Mutating an antibody Fv against a Pseudomonas LuxR-type helix-turn-helix protein

Target, an HTH luxR-type domain-containing protein from Pseudomonas: MYRSTTASIQPLPAQVSFQPQECKQPHAIKLTAREKEVLQWSAIGKSSWEIAQIVDCTEAGVNYHFCNIRRKFGVRSRWIAMVMALEQGLIQTP

Starting antibody: VH: QVQLQQSGPGLVKPSQTLSLTCTVAGGSISERFVKWSWIRQPAGKGLEWIGRILPGVSINYNPSLKSRVTISVDTSKNQFSLRLSSVTAEDTAVYYCARTISNDEKNEPRMDVWGKGTTVTVSS VL: AIRMTQSPSSLSASVGDRVTITCQASQDILGDLNWYQQKPGKAPKLLIYVASKLQTGVPSRFSGSGFGTDFTFTISSLQPEDIATYYCQQSLGYPKTFGQGTKLEIK

This is the structural model for those sequences.
Amino acid sequence: MYRSTTASIQPLPAQVSFQPQECKQPHAIKLTAREKEVLQWSAIGKSSWEIAQIVDCTEAGVNYHFCNIRRKFGVRSRWIAMVMALEQGLIQTP
Amino acid sequence: QVQLQQSGPGLVKPSQTLSLTCTVAGGSISERFVKWSWIRQPAGKGLEWIGRILPGVSINYNPSLKSRVTISVDTSKNQFSLRLSSVTAEDTAVYYCARTISNDEKNEPRMDVWGKGTTVTVSS
Amino acid sequence: AIRMTQSPSSLSASVGDRVTITCQASQDILGDLNWYQQKPGKAPKLLIYVASKLQTGVPSRFSGSGFGTDFTFTISSLQPEDIATYYCQQSLGYPKTFGQGTKLEIK
Repeated sequence: MYRSTTASIQPLPAQVSFQPQECKQPHAIKLTAREKEVLQWSAIGKSSWEIAQIVDCTEAGVNYHFCNIRRKFGVRSRWIAMVMALEQGLIQTP
Repeated sequence: QVQLQQSGPGLVKPSQTLSLTCTVAGGSISERFVKWSWIRQPAGKGLEWIGRILPGVSINYNPSLKSRVTISVDTSKNQFSLRLSSVTAEDTAVYYCARTISNDEKNEPRMDVWGKGTTVTVSS
Repeated sequence: AIRMTQSPSSLSASVGDRVTITCQASQDILGDLNWYQQKPGKAPKLLIYVASKLQTGVPSRFSGSGFGTDFTFTISSLQPEDIATYYCQQSLGYPKTFGQGTKLEIK
């Protein structure tokens, strides 16, 4: 099994803080490899149908992945989820 | 109809690179939206998907092998190939190539044509 | 990776019997499941795709059903040529993964 370079879920150390760094640090959003792939093709401008052909799953499967992505970001829009993923470095700019 | 013809050496020494080739007969390797895959099966064990290529568009590798695997296409020879570097005895298996198709309207992917397999032994 | 668990691991049945094999996914895969037959010494052969659709040229005694995580493969009347190992395979997740196989023998 290939082990991807895992995104660390570690809390960020405070820059100058002696404040608690434990459970108050935000959790990193964790996308599966397929979710990243689907979102990356969407950022390039591919439709769900095109993505399904490219990633080799059904179009319903692509839409299911987008549903999970939106749920993970807590948003209703694929566009907002894509922008958040770009800002967090989870996918790369096209 | 489409047939897949496998070639490549059956014996490879540890730390060397395994190289296999699959030739597409009765069709074009560049057919739109057709994917070309590699799968392996150690003796007496199950099937492991290695990866696949959609020529000119994308390549996906099993994460368990990604650092060691390369899949490529030679359109002039109507062939696709597998290279697996730094092999060990754990890479001993039967290696299959396969075609993955899906319909244009429903995207129902399936591996509908398989090569006959190449037994590869990694041994000193 | 999505784990696929088949039951039983092996099975003996008589010619004419109805044979049922199950496949369970570790998470929802919708209907994105294929079934393959592998006879000894041969490459796998596609029988069923998207849980229930029969591949061209495959006899009608083979069928499949299921959605989500639980899938069933059925041979309605077992024939001697059906001796093989049967594998399920999911296509929703990455990487693609197979079940461990079910070896079918004739009594």

The site spans helical target residues, including Arg34, Glu37, Trp41, Trp49, Gln53, Ile54, Tyr64 and His65, and the Asp56–Cys57–Thr58 loop. Numbering runs sequentially along each chain, following no antibody scheme. All structures and binding effects here are computed, not measured, and may be mistaken. Each variant is built on and compared with the baseline, the best design so far.

1. Problem: Heavy-chain Asn107 hydrogen-bonds to target Gln53 and rests on Ala52 and Thr58; light-chain Leu30 lies against target Ala60 and Tyr64. What does heavy-chain Asn107Gly + light-chain Leu30Tyr do to affinity? Solution: It greatly reduces predicted affinity. No reliable pose emerges, so the cause is uncertain, though glycine cannot supply asparagine's side-chain contacts.

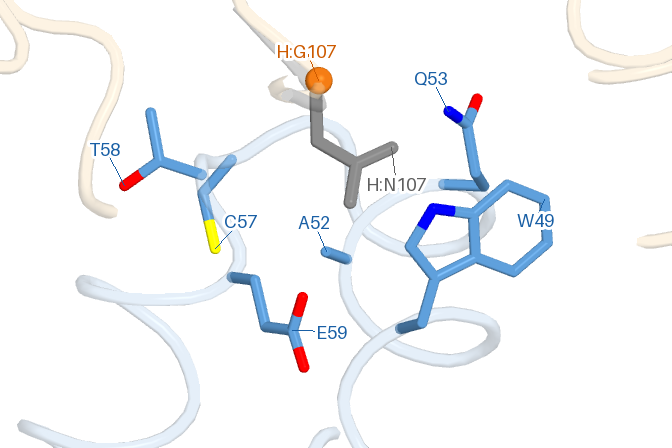
Heavy-chain Asn107Gly overlaid on the baseline pose near target Ala52, Gln53 and Thr58, with the old side chain gray, the new orange and the target blue. Here and below, any dashes link polar atoms that lie close in one sampled model; the text follows the consensus of the predictions, so the two can differ.

2. Problem: Heavy-chain Arg52 hydrogen-bonds to the backbone of target Ile54, light-chain Leu30 touches target Ala60 and Tyr64, and light-chain Ser91 grazes the site. Is heavy-chain Arg52Phe + light-chain Leu30Phe + Ser91Met harmful or helpful? Solution: Very harmful, by prediction. The complex cannot be placed with confidence. Phenylalanine lacks arginine's hydrogen-bond donors, which may contribute.

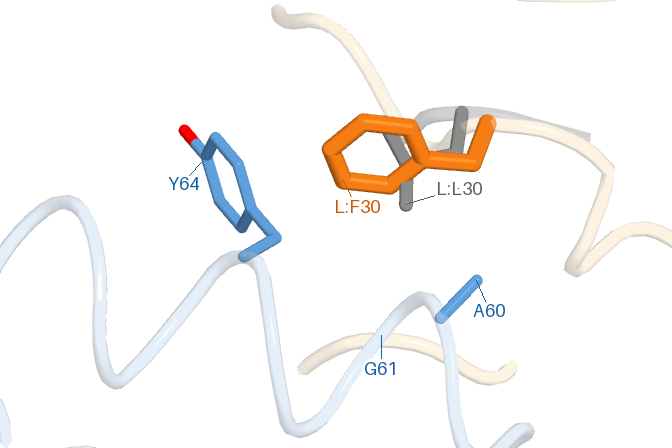
Light-chain Leu30Phe beside target Ala60, Gly61 and Tyr64.

3. Problem: In the heavy chain, Phe33 rests on target Trp49 and Gln53, Asp104's backbone bonds to target Trp49, and Pro109 covers target Asp56 and Cys57. In which direction does Phe33Asn + Asp104Leu + Pro109Asn push binding? Solution: Steeply downward in the model, with no trustworthy pose. Replacing two packing rings with polar side chains plausibly costs surface contact.

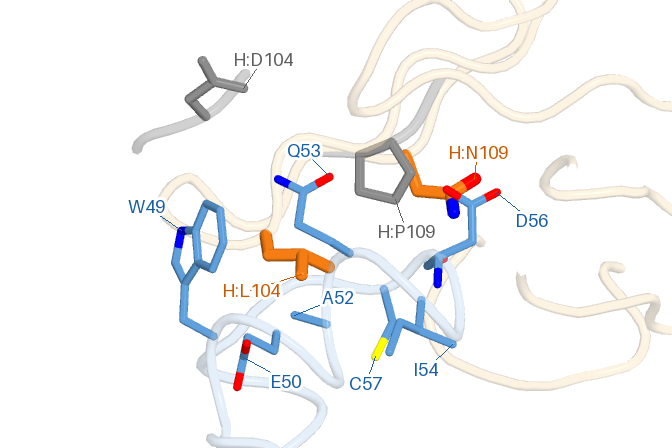
Heavy-chain Asp104Leu + Pro109Asn overlaid on the baseline pose near target Trp49, Asp56 and Cys57.

4. Problem: In the light chain, Leu30 meets target Ala60 and Tyr64, while Val50 skims target Thr58 and Ser91 skims target Arg34, Asp56 and Cys57. Say what Leu30Ile + Val50Leu + Ser91Asp does to affinity. Solution: It lowers predicted affinity. Ile30 keeps both contacts and Leu50 reaches Thr58, but light-chain Asp32 stops packing there. Placing Asp91 near the target's acidic Asp56 may be unfavorable.

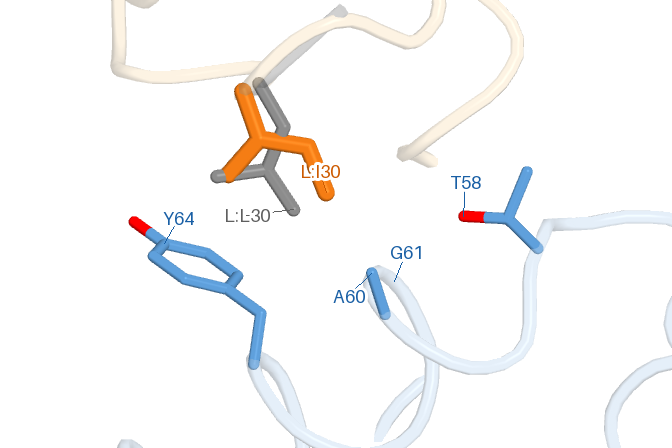
Light-chain Leu30Ile beside target Ala60 and Tyr64.

5. Problem: Heavy-chain Lys106 only brushes target Thr58 and Glu59, and light-chain Gly93 only brushes target Arg34. Does heavy-chain Lys106Leu + light-chain Gly93Leu favor binding or disfavor it? Solution: The prediction strongly disfavors it and yields no dependable pose. Such faint contacts do not explain this; glycine may permit a loop shape that leucine resists.

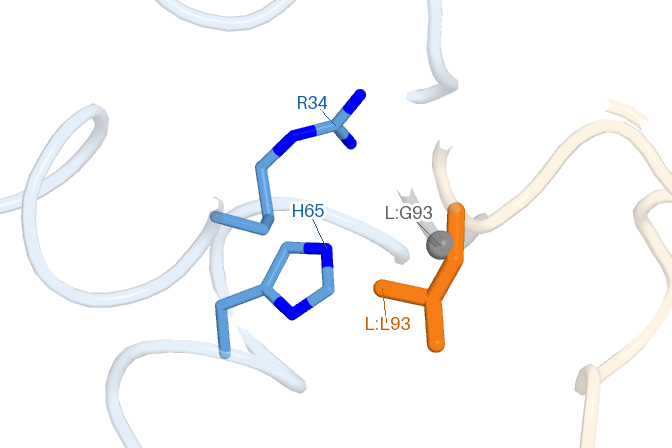
Light-chain Gly93Leu near target Arg34 and His65.

6. Problem: Heavy-chain Lys35 forms a salt bridge with target Asp56 and bonds to both backbone and side chain of target Gln53. Heavy-chain Ser102 also bonds to Gln53, and light-chain Gly93 skims target Arg34. Is heavy-chain Lys35Arg + Ser102Gly + light-chain Gly93Asn worse at binding than the baseline? Solution: Yes, it is predicted to be far worse. Arg35 keeps the bridge and Asn93 packs against Arg34, but the bond to Gln53's backbone goes, Gly102 loses contact, and light-chain Lys96 loses its own Asp56 bridge. This polar network seems easily disturbed.

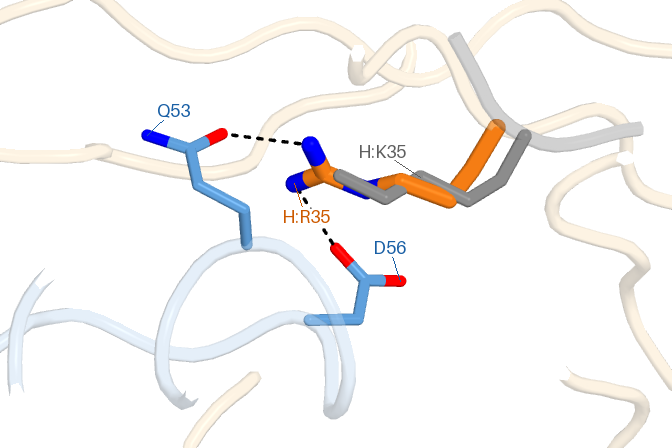
Heavy-chain Lys35Arg with target Gln53 and Asp56.

7. Problem: Heavy-chain Arg52 bonds to the backbone of target Ile54, and heavy-chain Asn60 to target Glu37. What does Arg52Ile + Asn60Gly do to affinity? Solution: It sharply reduces computed affinity. Both bonds vanish, and Ile52 sits against target Asp56. A hydrocarbon is probably a poor neighbor for that carboxylate.

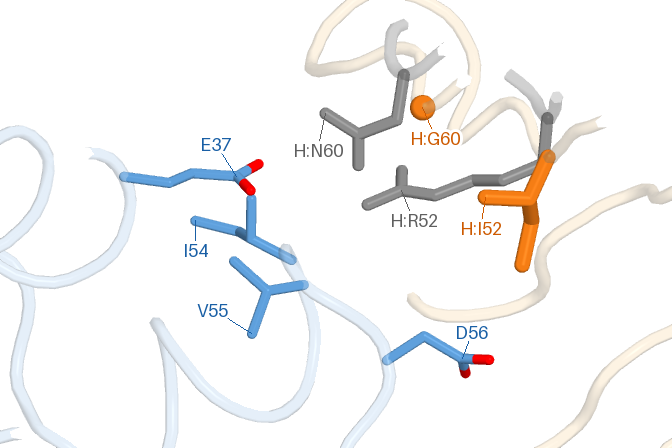
Heavy-chain Arg52Ile + Asn60Gly near target Glu37, Ile54 and Asp56.

8. Problem: Heavy-chain Phe33 lies on target Trp49 and Gln53, while heavy-chain Lys35 engages target Gln53 and Asp56. Is Phe33Leu + Lys35Arg harmful or helpful? Solution: The model finds it very harmful. Arg35 preserves lysine's bonds, but Leu33 misses Trp49, and heavy-chain Ser102 and Asn103 release Gln53. Lost aromatic packing or arginine's bulk could be responsible.

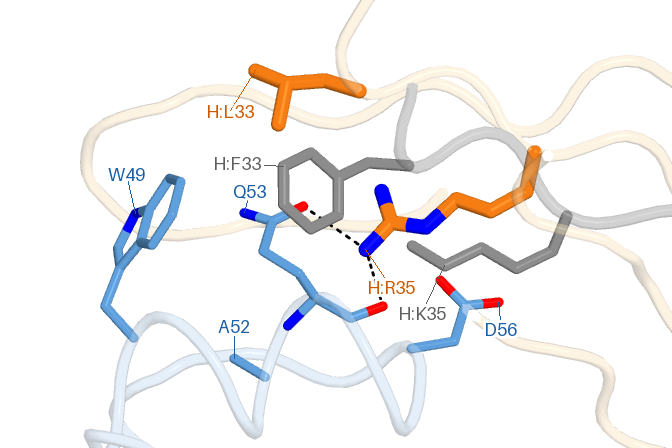
Heavy-chain Phe33Leu + Lys35Arg with target Trp49, Gln53 and Asp56.

9. Problem: Heavy-chain Asn107 contacts target Ala52, Gln53 and Thr58, and light-chain Leu30 contacts target Ala60 and Tyr64. In which direction does heavy-chain Asn107Phe + light-chain Leu30Met push binding? Solution: Far downward, by prediction. Met30 retains leucine's contacts. Phe107 packs against target Trp49 and Gln53 without hydrogen bonding, and neighboring Asn103 and Asp104 lose their backbone bonds. With variant 1, this suggests position 107 prefers a compact polar side chain.

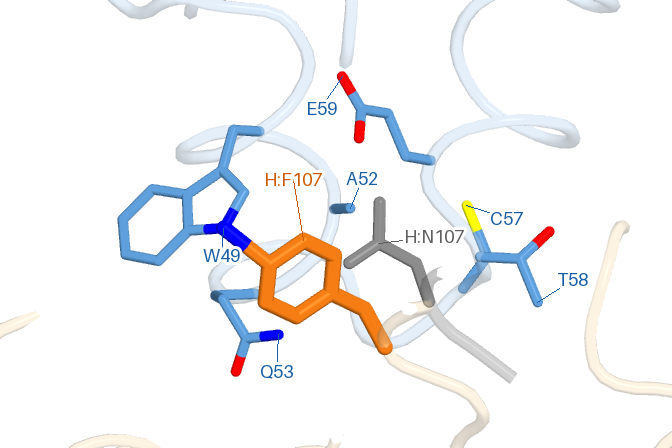
Heavy-chain Asn107Phe among target Trp49, Ala52, Gln53 and Thr58.

10. Problem: Light-chain Ser91 grazes target Arg34, Asp56 and Cys57, and light-chain Tyr94 rests on target Ala33 and Arg34. Say what Ser91Phe + Tyr94Trp does to affinity. Solution: It raises predicted affinity, and this variant becomes the baseline. Phe91 packs against target Thr58 and bonds to Arg34 through its backbone, while Trp94 stays on Arg34. Heavy-chain Arg52 gains a salt bridge to Asp56. The Phe91 ring may fill spare space, though the credit is shared.

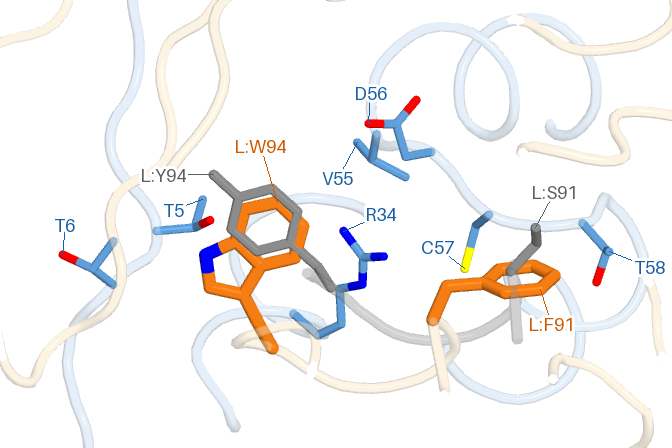
Light-chain Ser91Phe + Tyr94Trp near target Arg34, Cys57 and Thr58.

11. Problem: In the heavy chain, Arg52 now bridges target Glu37 and Asp56 and bonds to target Ile54, Ile59 makes no steady contact, and Asp104's backbone bonds to target Trp49. Does Arg52Ser + Ile59Thr + Asp104Leu favor binding or disfavor it? Solution: It heavily disfavors modelled binding. Leu104 keeps the backbone bond, but neither Ser52 nor Thr59 holds the target. Losing a positive charge between two acids is the likeliest cause.

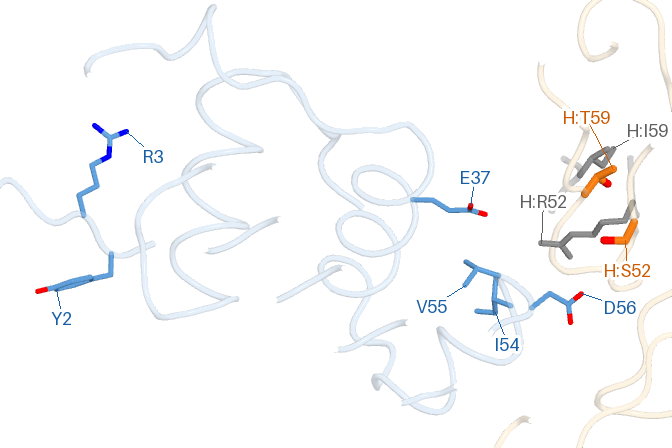
Heavy-chain Arg52Ser + Ile59Thr near target Glu37, Ile54 and Asp56.

12. Problem: Heavy-chain Phe33 covers target Trp49 and Gln53, and light-chain Leu30 meets target Ala60 and Tyr64. Light-chain Leu92 packs against target Gly61, Tyr64 and His65, its backbone bonding to Arg34 and His65. Is heavy-chain Phe33Gly + light-chain Leu30Tyr + Leu92Phe worse at binding than the baseline? Solution: Yes, much worse in the prediction. Tyr30 keeps its contacts, but Gly33 scarcely reaches Gln53, and Phe92 loses Gly61 and the His65 bond. Packing probably suffers on both chains.

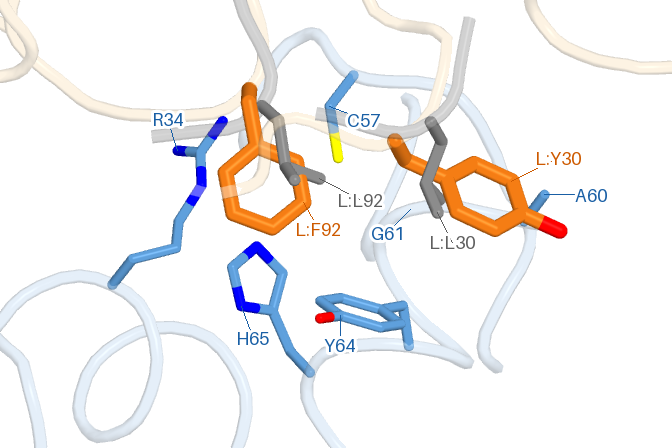
Light-chain Leu30Tyr + Leu92Phe beside target Gly61, Tyr64 and His65.

13. Problem: In the heavy chain, Gly56 has no steady contact, Lys106 skims target Glu59, and Pro109 lies on target Asp56 and Cys57. What does Gly56Ser + Lys106Gly + Pro109Ala do to affinity? Solution: It greatly reduces expected affinity, leaving no credible pose. As in variant 3, removing proline may loosen the CDR-H3 loop.

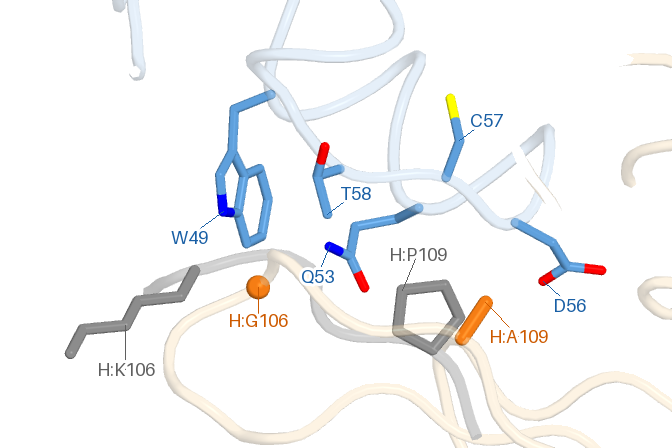
Heavy-chain Lys106Gly + Pro109Ala near target Asp56, Cys57 and Thr58.

14. Problem: Heavy-chain Tyr61 makes no steady contact, heavy-chain Lys106 grazes target Glu59, and light-chain Phe91 engages target Arg34 and Thr58. Is heavy-chain Tyr61Phe + Lys106Leu + light-chain Phe91Leu harmful or helpful? Solution: Severely harmful, as computed. Phe61 and Leu106 make no lasting contact, Leu91 loses both partners, and light-chain Lys96 trades its salt bridge with target Asp56 for bonds to the target backbone. This supports a ring at 91 without isolating its effect.

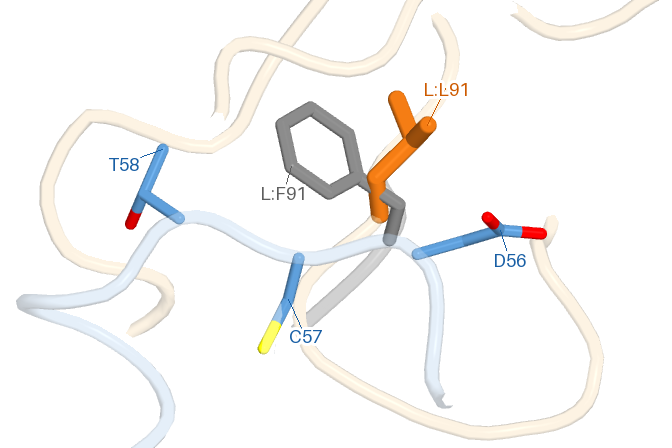
Light-chain Phe91Leu beside target Asp56, Cys57 and Thr58.

15. Problem: In the heavy chain, Ser58 brushes target Ile54, Glu105 brushes target Trp49, and Glu108 has no steady contact. In which direction does Ser58Glu + Glu105Gly + Glu108Asn push binding? Solution: Upward in the model, making this the baseline. Glu58 hydrogen-bonds to target Trp41 and packs against target Glu37 despite their like charges; nearby heavy-chain Arg52 may offset the repulsion. Gly105 and Asn108 remain peripheral, but heavy-chain Ser102 and Lys106 gain bonds to target Gln53 as Asn103 and Asp104 lose their backbone bonds. Removing two acids may help this loop settle.

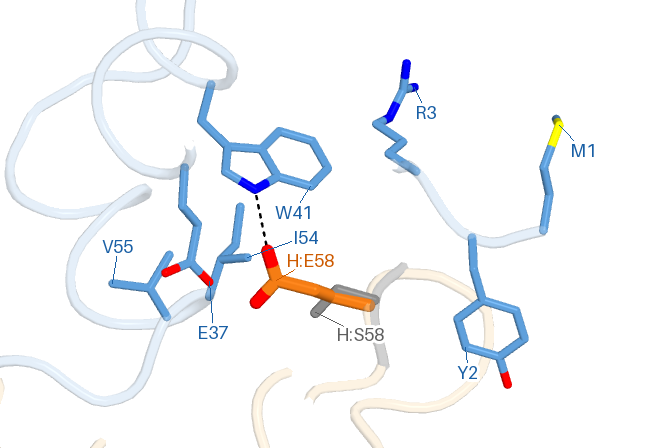
Heavy-chain Ser58Glu near target Glu37, Trp41 and Ile54.

16. Problem: In the heavy chain, Phe33 rests on target Trp49 and Gln53, Asn60 now just skims target Glu37, and Ser102 bonds to target Gln53. Say what Phe33Trp + Asn60Lys + Ser102Pro does to affinity. Solution: It lowers predicted affinity. Trp33 additionally reaches target Glu50 and Ile54, while Lys60 remains marginal. However, Pro102 only packs against Gln53, heavy-chain Lys106 loses its bond there, and heavy-chain Arg32 loses a salt bridge to Glu50. The extra packing apparently cannot repay these polar losses.

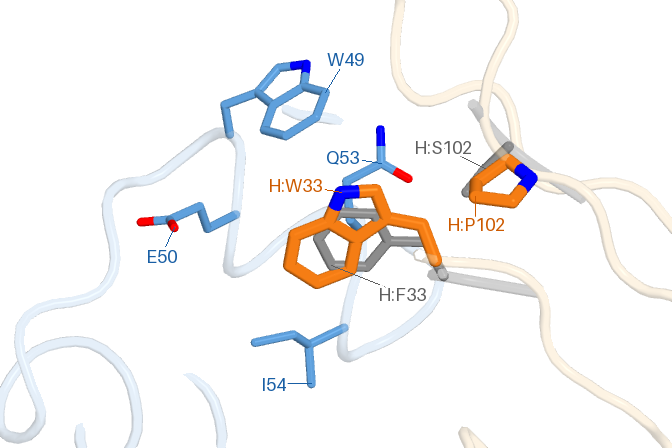
Heavy-chain Phe33Trp + Ser102Pro with target Trp49, Glu50, Gln53 and Ile54.

17. Problem: In the light chain, Asp28 grazes target Tyr64, Asp32 touches and bonds to target Thr58, and Trp94 packs against target Arg34 and Glu37, bonding to the latter. Does Asp28Asn + Asp32Glu + Trp94Leu favor binding or disfavor it? Solution: The prediction favors it, and it becomes the baseline. Asn28 packs against Tyr64, and Glu32 adds bonds to the backbone of target Thr58 and Gly61. Leu94 keeps only Arg34. Glutamate's extra methylene likely lets it reach backbone NH groups at the start of a helix, a natural site for negative charge.

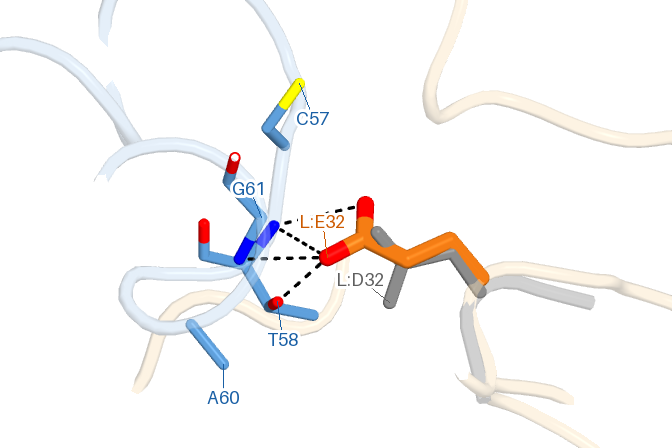
Light-chain Asp32Glu with target Thr58, Ala60 and Gly61.

Variant 17 is the best overall, with a confidently modelled interface and far better predicted binding than the start. It carries heavy-chain Ser58Glu + Glu105Gly + Glu108Asn and light-chain Asp28Asn + Asp32Glu + Ser91Phe + Tyr94Leu.

Final antibody: VH: QVQLQQSGPGLVKPSQTLSLTCTVAGGSISERFVKWSWIRQPAGKGLEWIGRILPGVEINYNPSLKSRVTISVDTSKNQFSLRLSSVTAEDTAVYYCARTISNDGKNNPRMDVWGKGTTVTVSS VL: AIRMTQSPSSLSASVGDRVTITCQASQNILGELNWYQQKPGKAPKLLIYVASKLQTGVPSRFSGSGFGTDFTFTISSLQPEDIATYYCQQFLGLPKTFGQGTKLEIK

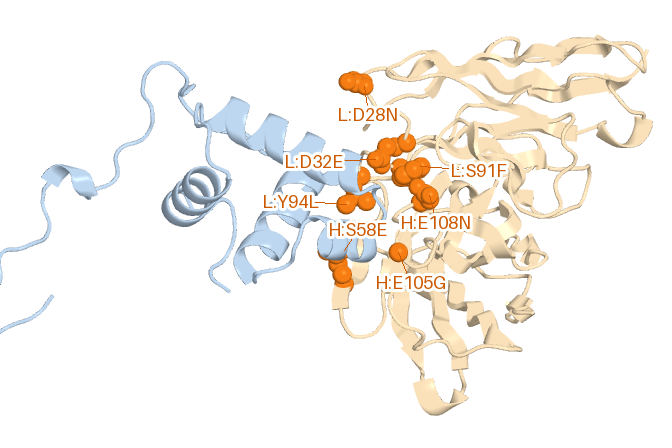
The final complex, with the target pale blue, the antibody pale orange and side chains that differ from the start as orange spheres.

Because mutations come in groups, individual preferences are inferences. The predictions favor positive charges facing the target's acids: heavy-chain Lys35 and light-chain Lys96 at Asp56, and heavy-chain Arg52 at Glu37. They also favor glutamates long enough to hydrogen-bond, with heavy-chain Glu58 reaching target Trp41 and light-chain Glu32 reaching target Thr58 and Gly61.

For packing, they favor heavy-chain Phe33 and compact, polar Asn107 by target Trp49, heavy-chain Leu54 and Val57 on target Ile54, and heavy-chain Pro109 and light-chain Phe91 over the target's Asp56–Thr58 loop. Light-chain Leu30 and Leu92 suit target Tyr64, and leucine suffices at light-chain 94 against target Arg34.

The predictions argue against removing the charge at heavy-chain 52, substituting arginine at heavy-chain 35, shrinking heavy-chain Phe33, or adding packing at the expense of hydrogen bonds to target Gln53. Slight contact does not make a position free to change: every variant replacing heavy-chain Lys106 or light-chain Gly93 is predicted to bind far worse.